Researcher: What makes this site hard to bind? The target is a CYTH domain-containing protein from a Phycisphaerales bacterium, and the binder is a nanobody. The site mixes an exposed strand edge, greasy patches and charged side chains, so a binder has to satisfy backbone polar groups, cover hydrophobic surface and avoid clashing charges all at once. Here are the sequences, each numbered sequentially along its chain.
Target: MQNIEFKAELRDLPAARQQCQTLGAVEAGRFEQVDTYFRLTDGRLKRRESTGEPTQWIFYHRPDRARPRMSNFSILSDEEARRRWGTHSLTEWLRVTKTRELWMLDSVRIHLDLVNRLGTFIEFEAPVSKTRSVERCHEEIAVLRKTFMPILGEPVSASYSDLMALDPASST
Starting nanobody: QVQLVETGGGLVQPGGSLRLSCTASGFTFSSSLMTWYRQAPGKQRELVAVIQGDDSYTNYTDSVRGRFTISRDNTKNMVYLQMNSLKPEDTAVYYCNVYPSDSWGQGTQVTVSS

Computed backbone of the complex, before any changes:
Amino acid sequence: MQNIEFKAELRDLPAARQQCQTLGAVEAGRFEQVDTYFRLTDGRLKRRESTGEPTQWIFYHRPDRARPRMSNFSILSDEEARRRWGTHSLTEWLRVTKTRELWMLDSVRIHLDLVNRLGTFIEFEAPVSKTRSVERCHEEIAVLRKTFMPILGEPVSASYSDLMALDPASST
Amino acid sequence: QVQLVETGGGLVQPGGSLRLSCTASGFTFSSSLMTWYRQAPGKQRELVAVIQGDDSYTNYTDSVRGRFTISRDNTKNMVYLQMNSLKPEDTAVYYCNVYPSDSWGQGTQVTVSS
């Protein structure tokens, strides 16, 4: 699966909700998520435990950059992940806990994230498909970036795991 | 692999009702966020309704709120869309989906015409 993705710090969470409503986005839910990250030699692997959703294993490759970027990912069940990596070959690195608000504007996901110890973030994810070219997805993200610009903070190139690893208090 | 099959479309008069069905396979259905979309000729596909896996949360786009009801049967791996008080502007091909699947069914045509 492929997404075009963008992440930034979010200055004003209530204003972001109002902007989502103004755009006609549909709130799809709020989730408490625990992402457990594992060390791999190639790619990134996390296990996501999310309220109201099955446990998912997410295997992905994504360049670390602030501009919108391609994410290539696979979602695996517990059985599929166990088959691929086994029970003893994975080393847990760290955990990230967050509250995620999911808003959907057509196929585009808008995530309003409150990440424990890191603060508030916004993500746009535009899925690439047969009817949704890479160029179209970039254009959709560009429109959203412009629309949300007054309440965006710094663009974020790193994953939440990388940001958490830089926090001295998170090593416990 | 995710597979989705939509049924229940048809031709109805304004003010009529239809019930759409979606049969799902290739994923753990009972905890998955299920959605209905529609696409009218010459328009972009739009989200219509969402339902969480435990059916504790549903939501709708404003144009269908109060007229459409999304529901699910986790024992049959099915999601439904009950459409009441249908209007000509509801004419579209209707699709179900599961986030974050990139797989789509053929959809089911709904036509509201006098």

Modeller: Both the structures and the binding outcomes we discuss are computed, not measured. In the starting model, the binder's CDR2 lies along the target strand V26 to F31. Binder Y57 and N59 hydrogen-bond through their side chains to the backbone of target E27, and V50 packs against target A28. In CDR1, L33 also meets A28. In CDR3, P100 touches target M1 and Y99 lies on target R109. Framework residues Y37 and L47 cover target D106, V26 and M104.

Researcher: If we make Q52→W in CDR2 and Y99→D in CDR3, do we lose affinity?

Modeller: Yes, predicted affinity falls a long way, and the starting design stays the running best. Q52 only grazes target A28 to F31, while Y99 packs on R109. In the new design neither W52 nor D99 settles into a reliable position. Tryptophan is much bulkier than glutamine and may not fit against the strand, but the two substitutions can't be separated here.

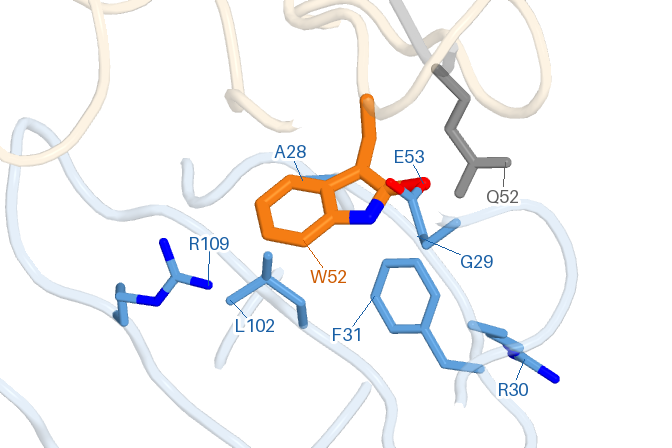
Q52→W beside target A28, G29, R30 and F31, with the old side chain gray, the new one orange and the target's residues blue. Here and below, any dashes link polar atoms that lie close in one sampled model; a bond that most other predictions lack is treated as absent in the text.

Researcher: How would binding shift if the binder took on L33→P in CDR1, Q52→N in CDR2 and P100→S in CDR3?

Modeller: It would likely weaken, and by a large margin, so none of the three is carried forward. L33 gives up its place on target A28 and P100 its place on M1, and the model places none of the replacements reliably. Serine is smaller and more polar than proline, so it probably covers M1 less well. The blame can't be divided among the three.

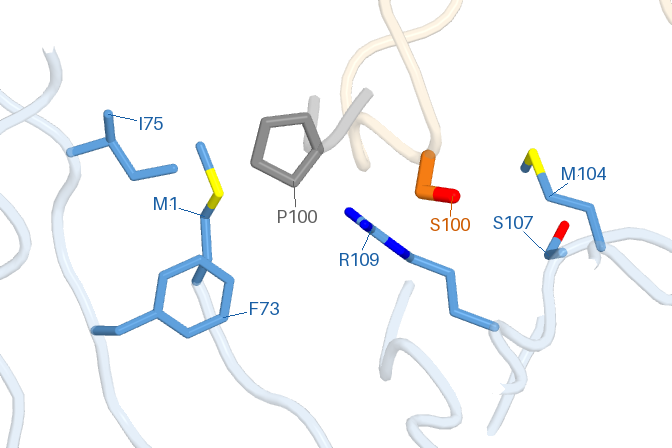
P100→S near target M1, F73 and I75, with the variant laid onto the earlier design's pose.

Researcher: Could S31→T in CDR1 with Q52→K in CDR2 boost the binder's grip on the target?

Modeller: No, binding is predicted to stay about level, and the running best is unchanged. S31 only brushes target G52 and E53, whereas T31 packs on P54. K52 still makes only light contact, now with R30, F31 and T51. The backbone of L47 also gains a hydrogen bond to D106. Threonine's extra methyl group probably explains the contact with P54, but such small gains seem not to matter overall.

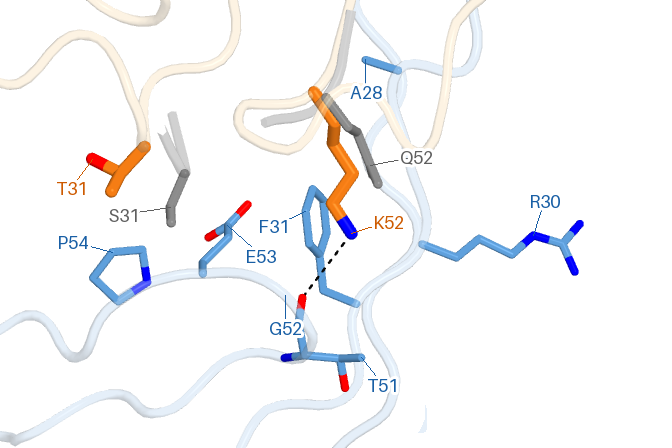
S31→T and Q52→K, drawn with target R30, F31, T51 and P54.

Researcher: For my report, in short: what is the expected effect of Q52→W together with Y99→F?

Modeller: It is expected to diminish binding severely, so the running best stands. Q52 has its light touch on the strand and Y99 its packing on target R109, but neither W52 nor F99 finds a dependable place. Phenylalanine keeps the aromatic ring of tyrosine and loses only the hydroxyl, so the larger change is at position 52. That makes W52 the likelier problem, though this design doesn't prove it.

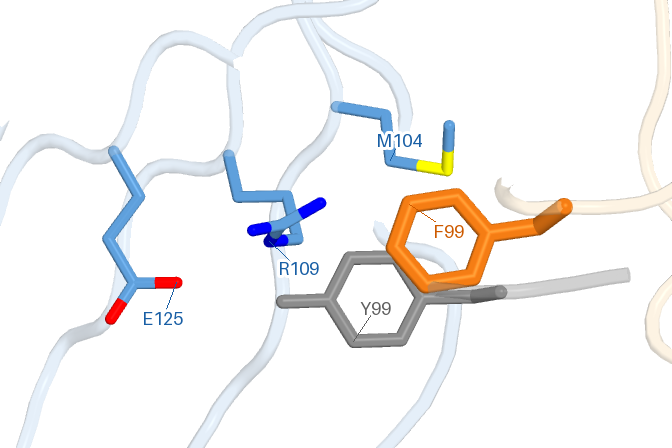
Y99→F near target M104, R109 and E125.

Researcher: Can V50→I with Y57→R, both in CDR2, be regarded as beneficial for engaging the target?

Modeller: No, the pair is predicted to be inconsequential, and it is not kept. I50 holds on to target A28 and adds V26, as a slightly larger hydrophobic side chain plausibly would. R57 loses everything Y57 had: the hydrogen bond to the backbone of E27 and the packing on E27, A28 and G29. Elsewhere, T28 now packs on P54, Q44 hydrogen-bonds to R136 and the L47 backbone bonds to D106, while L47 leaves M104. These gains may offset the loss at 57.

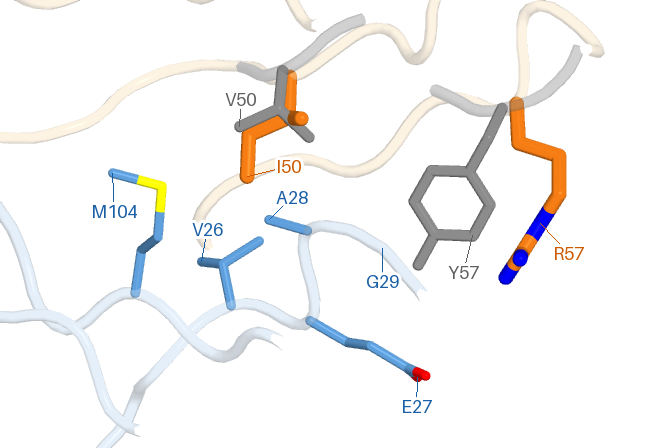
V50→I and Y57→R against target V26, E27, A28 and G29.

Researcher: How does S31→Q in CDR1 with Y57→D in CDR2 look for binding?

Modeller: Unremarkable, with predicted binding about unchanged and the running best still in place. Q31 reaches target P54, where S31 only skims G52 and E53. D57 has no steady contact, so the tyrosine's hydrogen bond and packing are lost again. The backbones of L47 and P100 pick up hydrogen bonds to D106 and R109. The longer side chain at 31 and those new bonds may make up for what position 57 gives away.

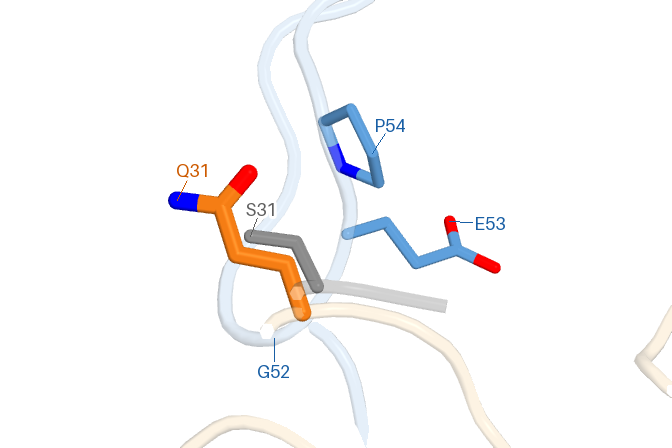
S31→Q beside target G52, E53 and P54.

Researcher: If we make S31→D, Y57→F and Y99→F together, do we lose affinity?

Modeller: No, affinity is predicted to hold at about the same level, and nothing is carried forward. D31 packs on target E53 and P54. F57 keeps the packing on E27, A28 and G29 but loses the hydrogen bond, because it has no hydroxyl. F99 sits on L102, M104 and R109, a wider footprint than Y99 had. An aromatic ring alone seems to serve at both 57 and 99. It also shows that F99 can be tolerated when Q52 is left alone.

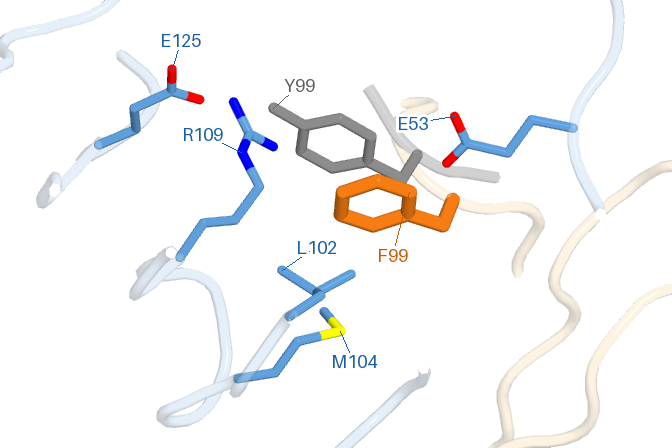
Y99→F with target L102, M104 and R109.

Researcher: How would binding shift if the binder took on V50→H, in CDR2, by itself?

Modeller: It would probably weaken drastically, so V50 stays. V50 packs on target A28, and H50 has no trustworthy placement there. Since the larger isoleucine is tolerated at this position, the polarity of histidine is a more likely culprit than its size.

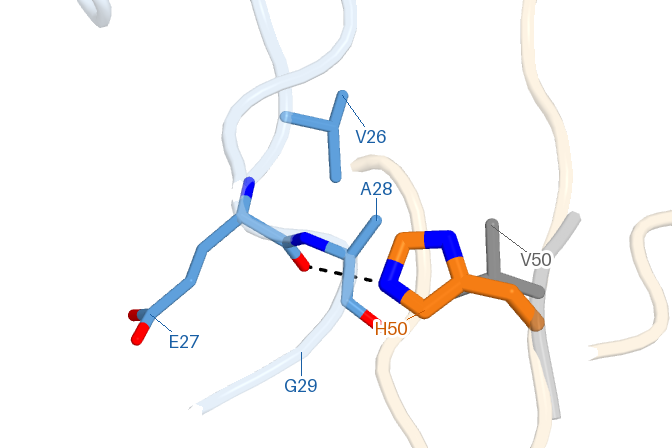
V50→H near target V26, E27, A28 and G29.

Researcher: Could Q52→W with G53→R, neighbours in CDR2, boost binding?

Modeller: No, it likely reduces binding, a clear drop though not a collapse, and the running best remains. This time W52 is placed: its side chain hydrogen-bonds to the backbone of target A28 and packs on G29 and F31. The binder's R53, where glycine made no steady contact, bonds to the backbone of target G52 and packs on G52, E53 and P54. L47's backbone also bonds to D106. The contacts get richer while the outcome gets worse, so they don't explain it.

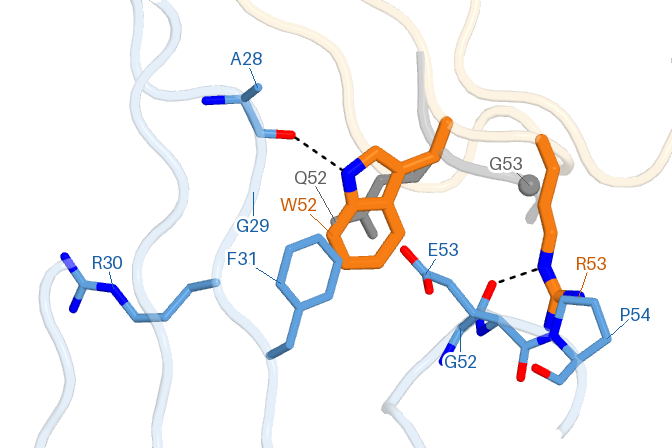
Q52→W and G53→R along target A28, G29, F31, G52, E53 and P54.

Researcher: What is the expected effect on binding of L33→I, a lone substitution in CDR1?

Modeller: It is expected to have essentially no effect, and L33 is retained. L33 packs on target A28, while I33 packs on target F31 instead, and the L47 backbone gains its bond to D106. Leucine and isoleucine are equally greasy and the same size, which probably explains why the swap costs nothing.

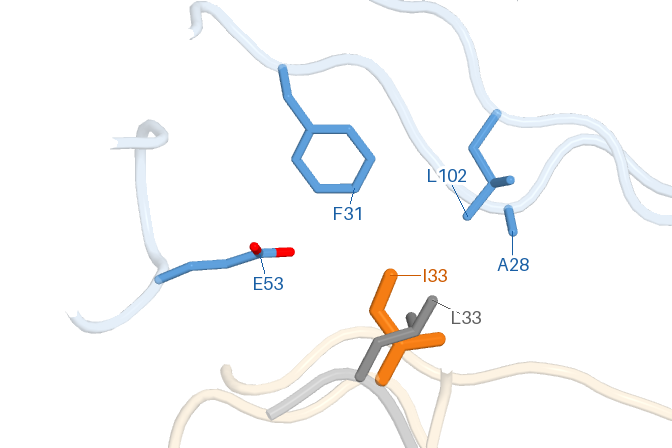
L33→I between target A28 and F31.

Researcher: Can S31→F alone, in CDR1, be regarded as beneficial for engaging the target?

Modeller: Yes, it is predicted to be beneficial, and F31 enters the running best. S31 barely reached target G52 and E53, whereas the binder's F31 packs on E53 and P54. The L47 backbone bond to D106 appears too. A large aromatic ring can cover a proline far better than a small polar serine, which likely accounts for the gain.

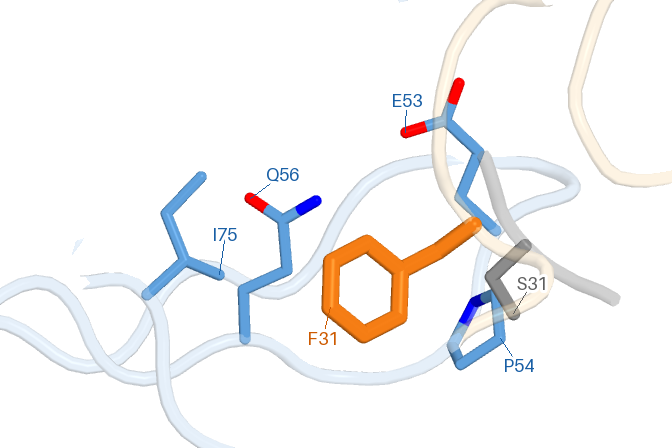
S31→F at target E53 and P54, with the old binder laid onto the new pose.

Researcher: How does Y99→K, the only change in CDR3, look for binding?

Modeller: Poor: predicted binding deteriorates greatly, and Y99 stays. The tyrosine packs on target R109, and K99 has no reliable position. Lysine and arginine both carry positive charge, so repulsion is a plausible cause, along with the loss of the aromatic ring.

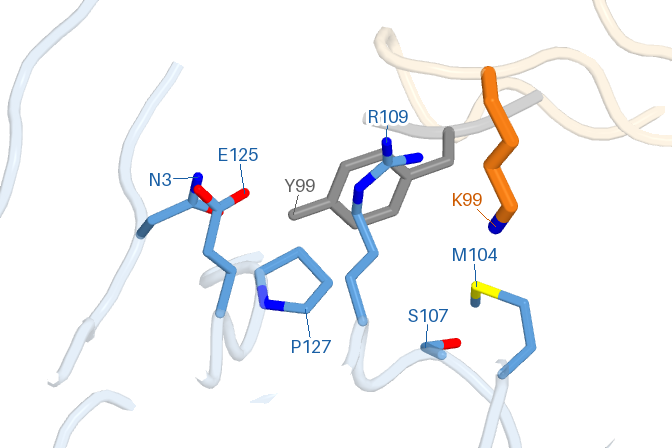
Y99→K near target M104, S107 and R109.

Researcher: If we make T28→H in CDR1 and P100→I in CDR3, do we lose affinity?

Modeller: No, we are predicted to gain it, and both H28 and I100 join F31 in the running best. T28 made no steady contact. H28 bonds through its side chain to the backbone of target I75 and packs on I75 and L76. P100, which by now rests on I75, gives way to I100, which covers F73 as well. F27 also reaches I75, and the backbones of L33 and G53 bond to target E53. More hydrophobic cover around I75 may be the reason, but the pair can't be split.

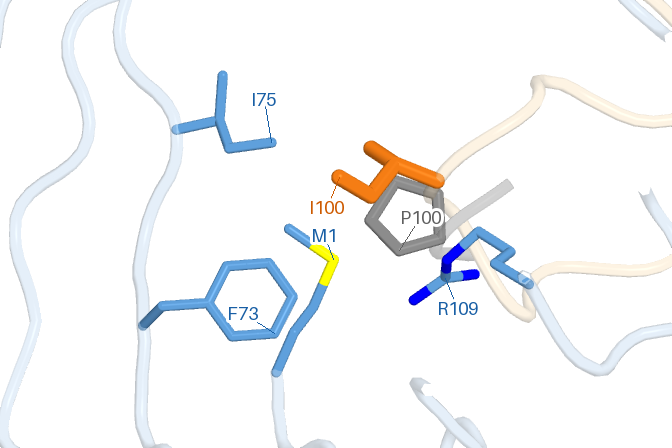
P100→I beside target M1, F73 and I75.

Researcher: How would binding shift with H28→F and F31→P, both in CDR1?

Modeller: It would probably strengthen, so F28 and P31 replace H28 and F31. On its face this is surprising. F28 keeps the packing on target I75 but gives up the hydrogen bond and L76, and P31 merely skims G52, E53 and P54, where F31 packed firmly. F27 leaves I75 as well. In return, I100 now packs on P54 and Q56. That added hydrophobic contact may compensate, but the contacts don't settle the matter.

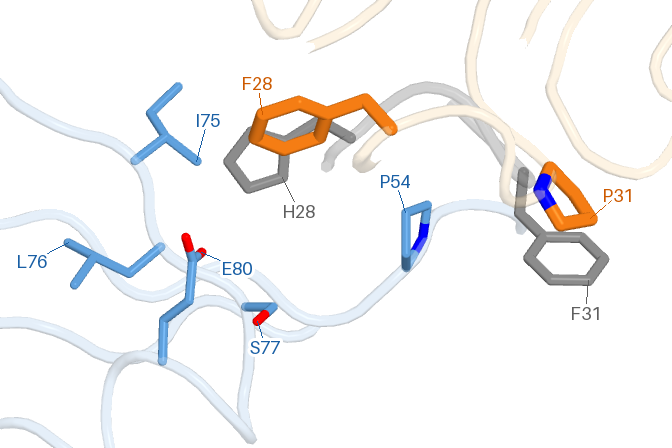
H28→F and F31→P near target P54, I75 and L76.

Researcher: Could F28→H, S30→L and S32→G, all in CDR1, boost the binder's hold?

Modeller: Yes, they likely boost binding, and all three are carried forward. F28 packed on target I75. H28 turns to target E80 instead, packing on it and hydrogen-bonding to it. L30 packs on P54, where S30 had no steady contact, while G32 only grazes E53 and P54, where S32 had packed. Q52 gains a side-chain bond to the backbone of T51, and Q44 loses its bond to R136. Histidine suits an acidic partner and leucine suits a proline, so both may help, but no design isolates either.

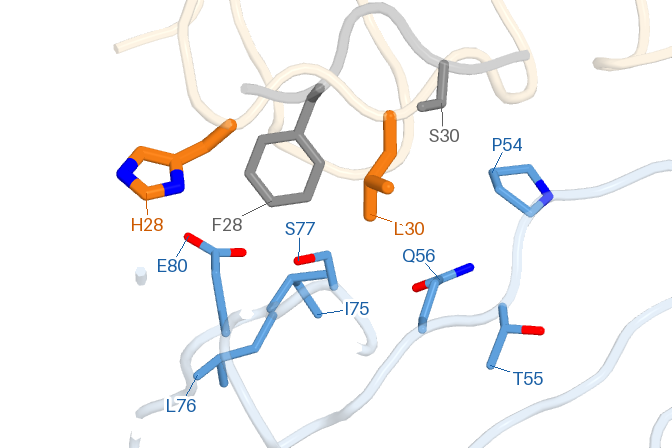
F28→H and S30→L near target P54, I75 and E80, with the old binder laid onto the new pose.

Researcher: In brief, what is the expected effect of Q52→W with I100→S?

Modeller: It is expected to diminish binding heavily, so Q52 and I100 stay. Q52 now packs on target F31 and bonds to the T51 backbone, and I100 covers P54, Q56 and I75. Neither W52 nor S100 is placed reliably. Small, polar serine is a poor substitute on that greasy surface, though W52 may share the blame.

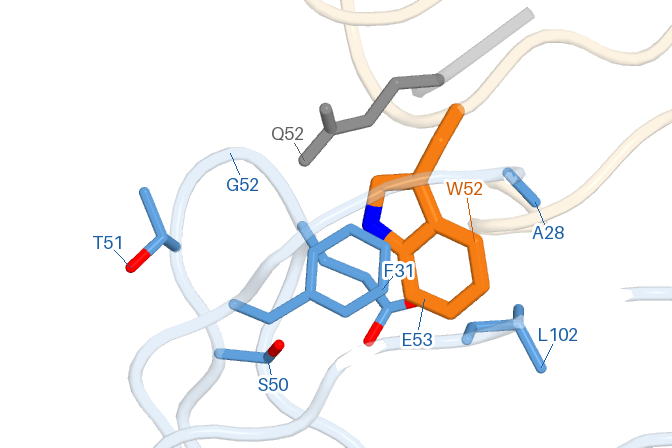
Q52→W near target F31, T51, G52 and E53.

Researcher: Can T35→Y in CDR1 with Y57→I in CDR2 be regarded as beneficial?

Modeller: No, the pair is predicted to be strongly detrimental, and neither is kept. Y35 packs on target M104, which T35 only brushed, but Y99 loses M104 and its backbone bond to R109. I57 just skims R30, dropping the contacts with E27, A28 and G29, and Q52 loses its bond to T51. L30 gains S77, and I100 gains M1 and F73. Losing Y57's contacts was tolerated earlier, so that alone is a weak explanation. The bulky Y35 displacing Y99 is one possibility.

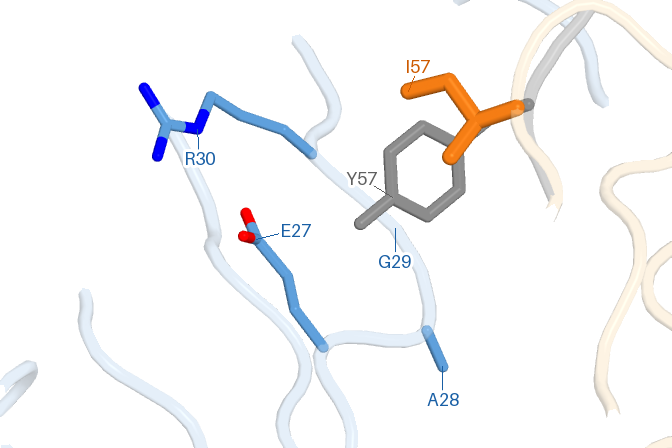
Y57→I beside target E27, A28, G29 and R30.

Researcher: Which design stands at the end, and how does it compare with the start?

Modeller: The overall best carries T28→H, S30→L, S31→P, S32→G and P100→I, and it is predicted to bind far better than the starting nanobody.
Final nanobody: QVQLVETGGGLVQPGGSLRLSCTASGFHFLPGLMTWYRQAPGKQRELVAVIQGDDSYTNYTDSVRGRFTISRDNTKNMVYLQMNSLKPEDTAVYYCNVYISDSWGQGTQVTVSS

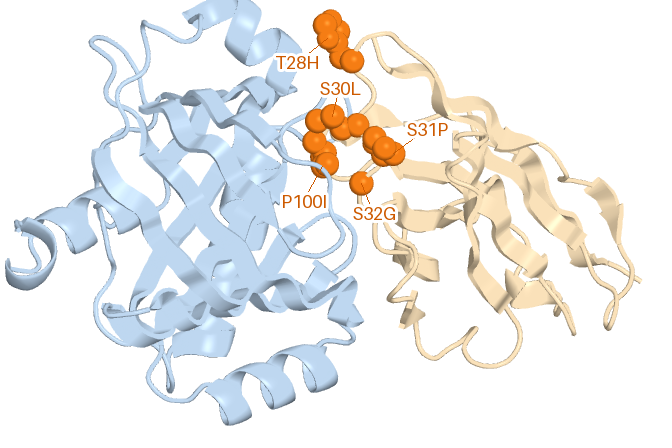
The whole final complex, with the target pale blue, the binder pale orange and the side chains that differ from the start as orange spheres.

Researcher: So what does this target want from a binder?

Modeller: The predictions favor a hydrophobic residue at 50, facing target A28: valine and isoleucine hold, and histidine alone ruins the design. Position 33 accepts leucine or isoleucine; proline appeared only in a failed trio. At 99 they favor an aromatic ring over target L102, M104 and R109, and lysine is to be avoided.

At 100, isoleucine over P54, Q56 and I75 looks best, and serine sat in two failures, each time with other changes. In CDR1, greasy side chains near P54 seem useful: phenylalanine at 31 helped by itself, and leucine at 30 came with a gain. Proline at 31 also arrived in an improved design, so bulk there isn't essential. Histidine at 28 can pair with E80, though phenylalanine was also part of a gain.

Keep glutamine at 52. Lysine was tolerated, but every design with tryptophan there was predicted to be worse, always alongside another substitution. Y57 and N59 bond to the backbone of E27, yet arginine, aspartate and phenylalanine at 57 cost nothing overall, so Y57 looks helpful rather than indispensable. N59, Y37 and L47 were never varied, so their contacts suggest a role that remains untested.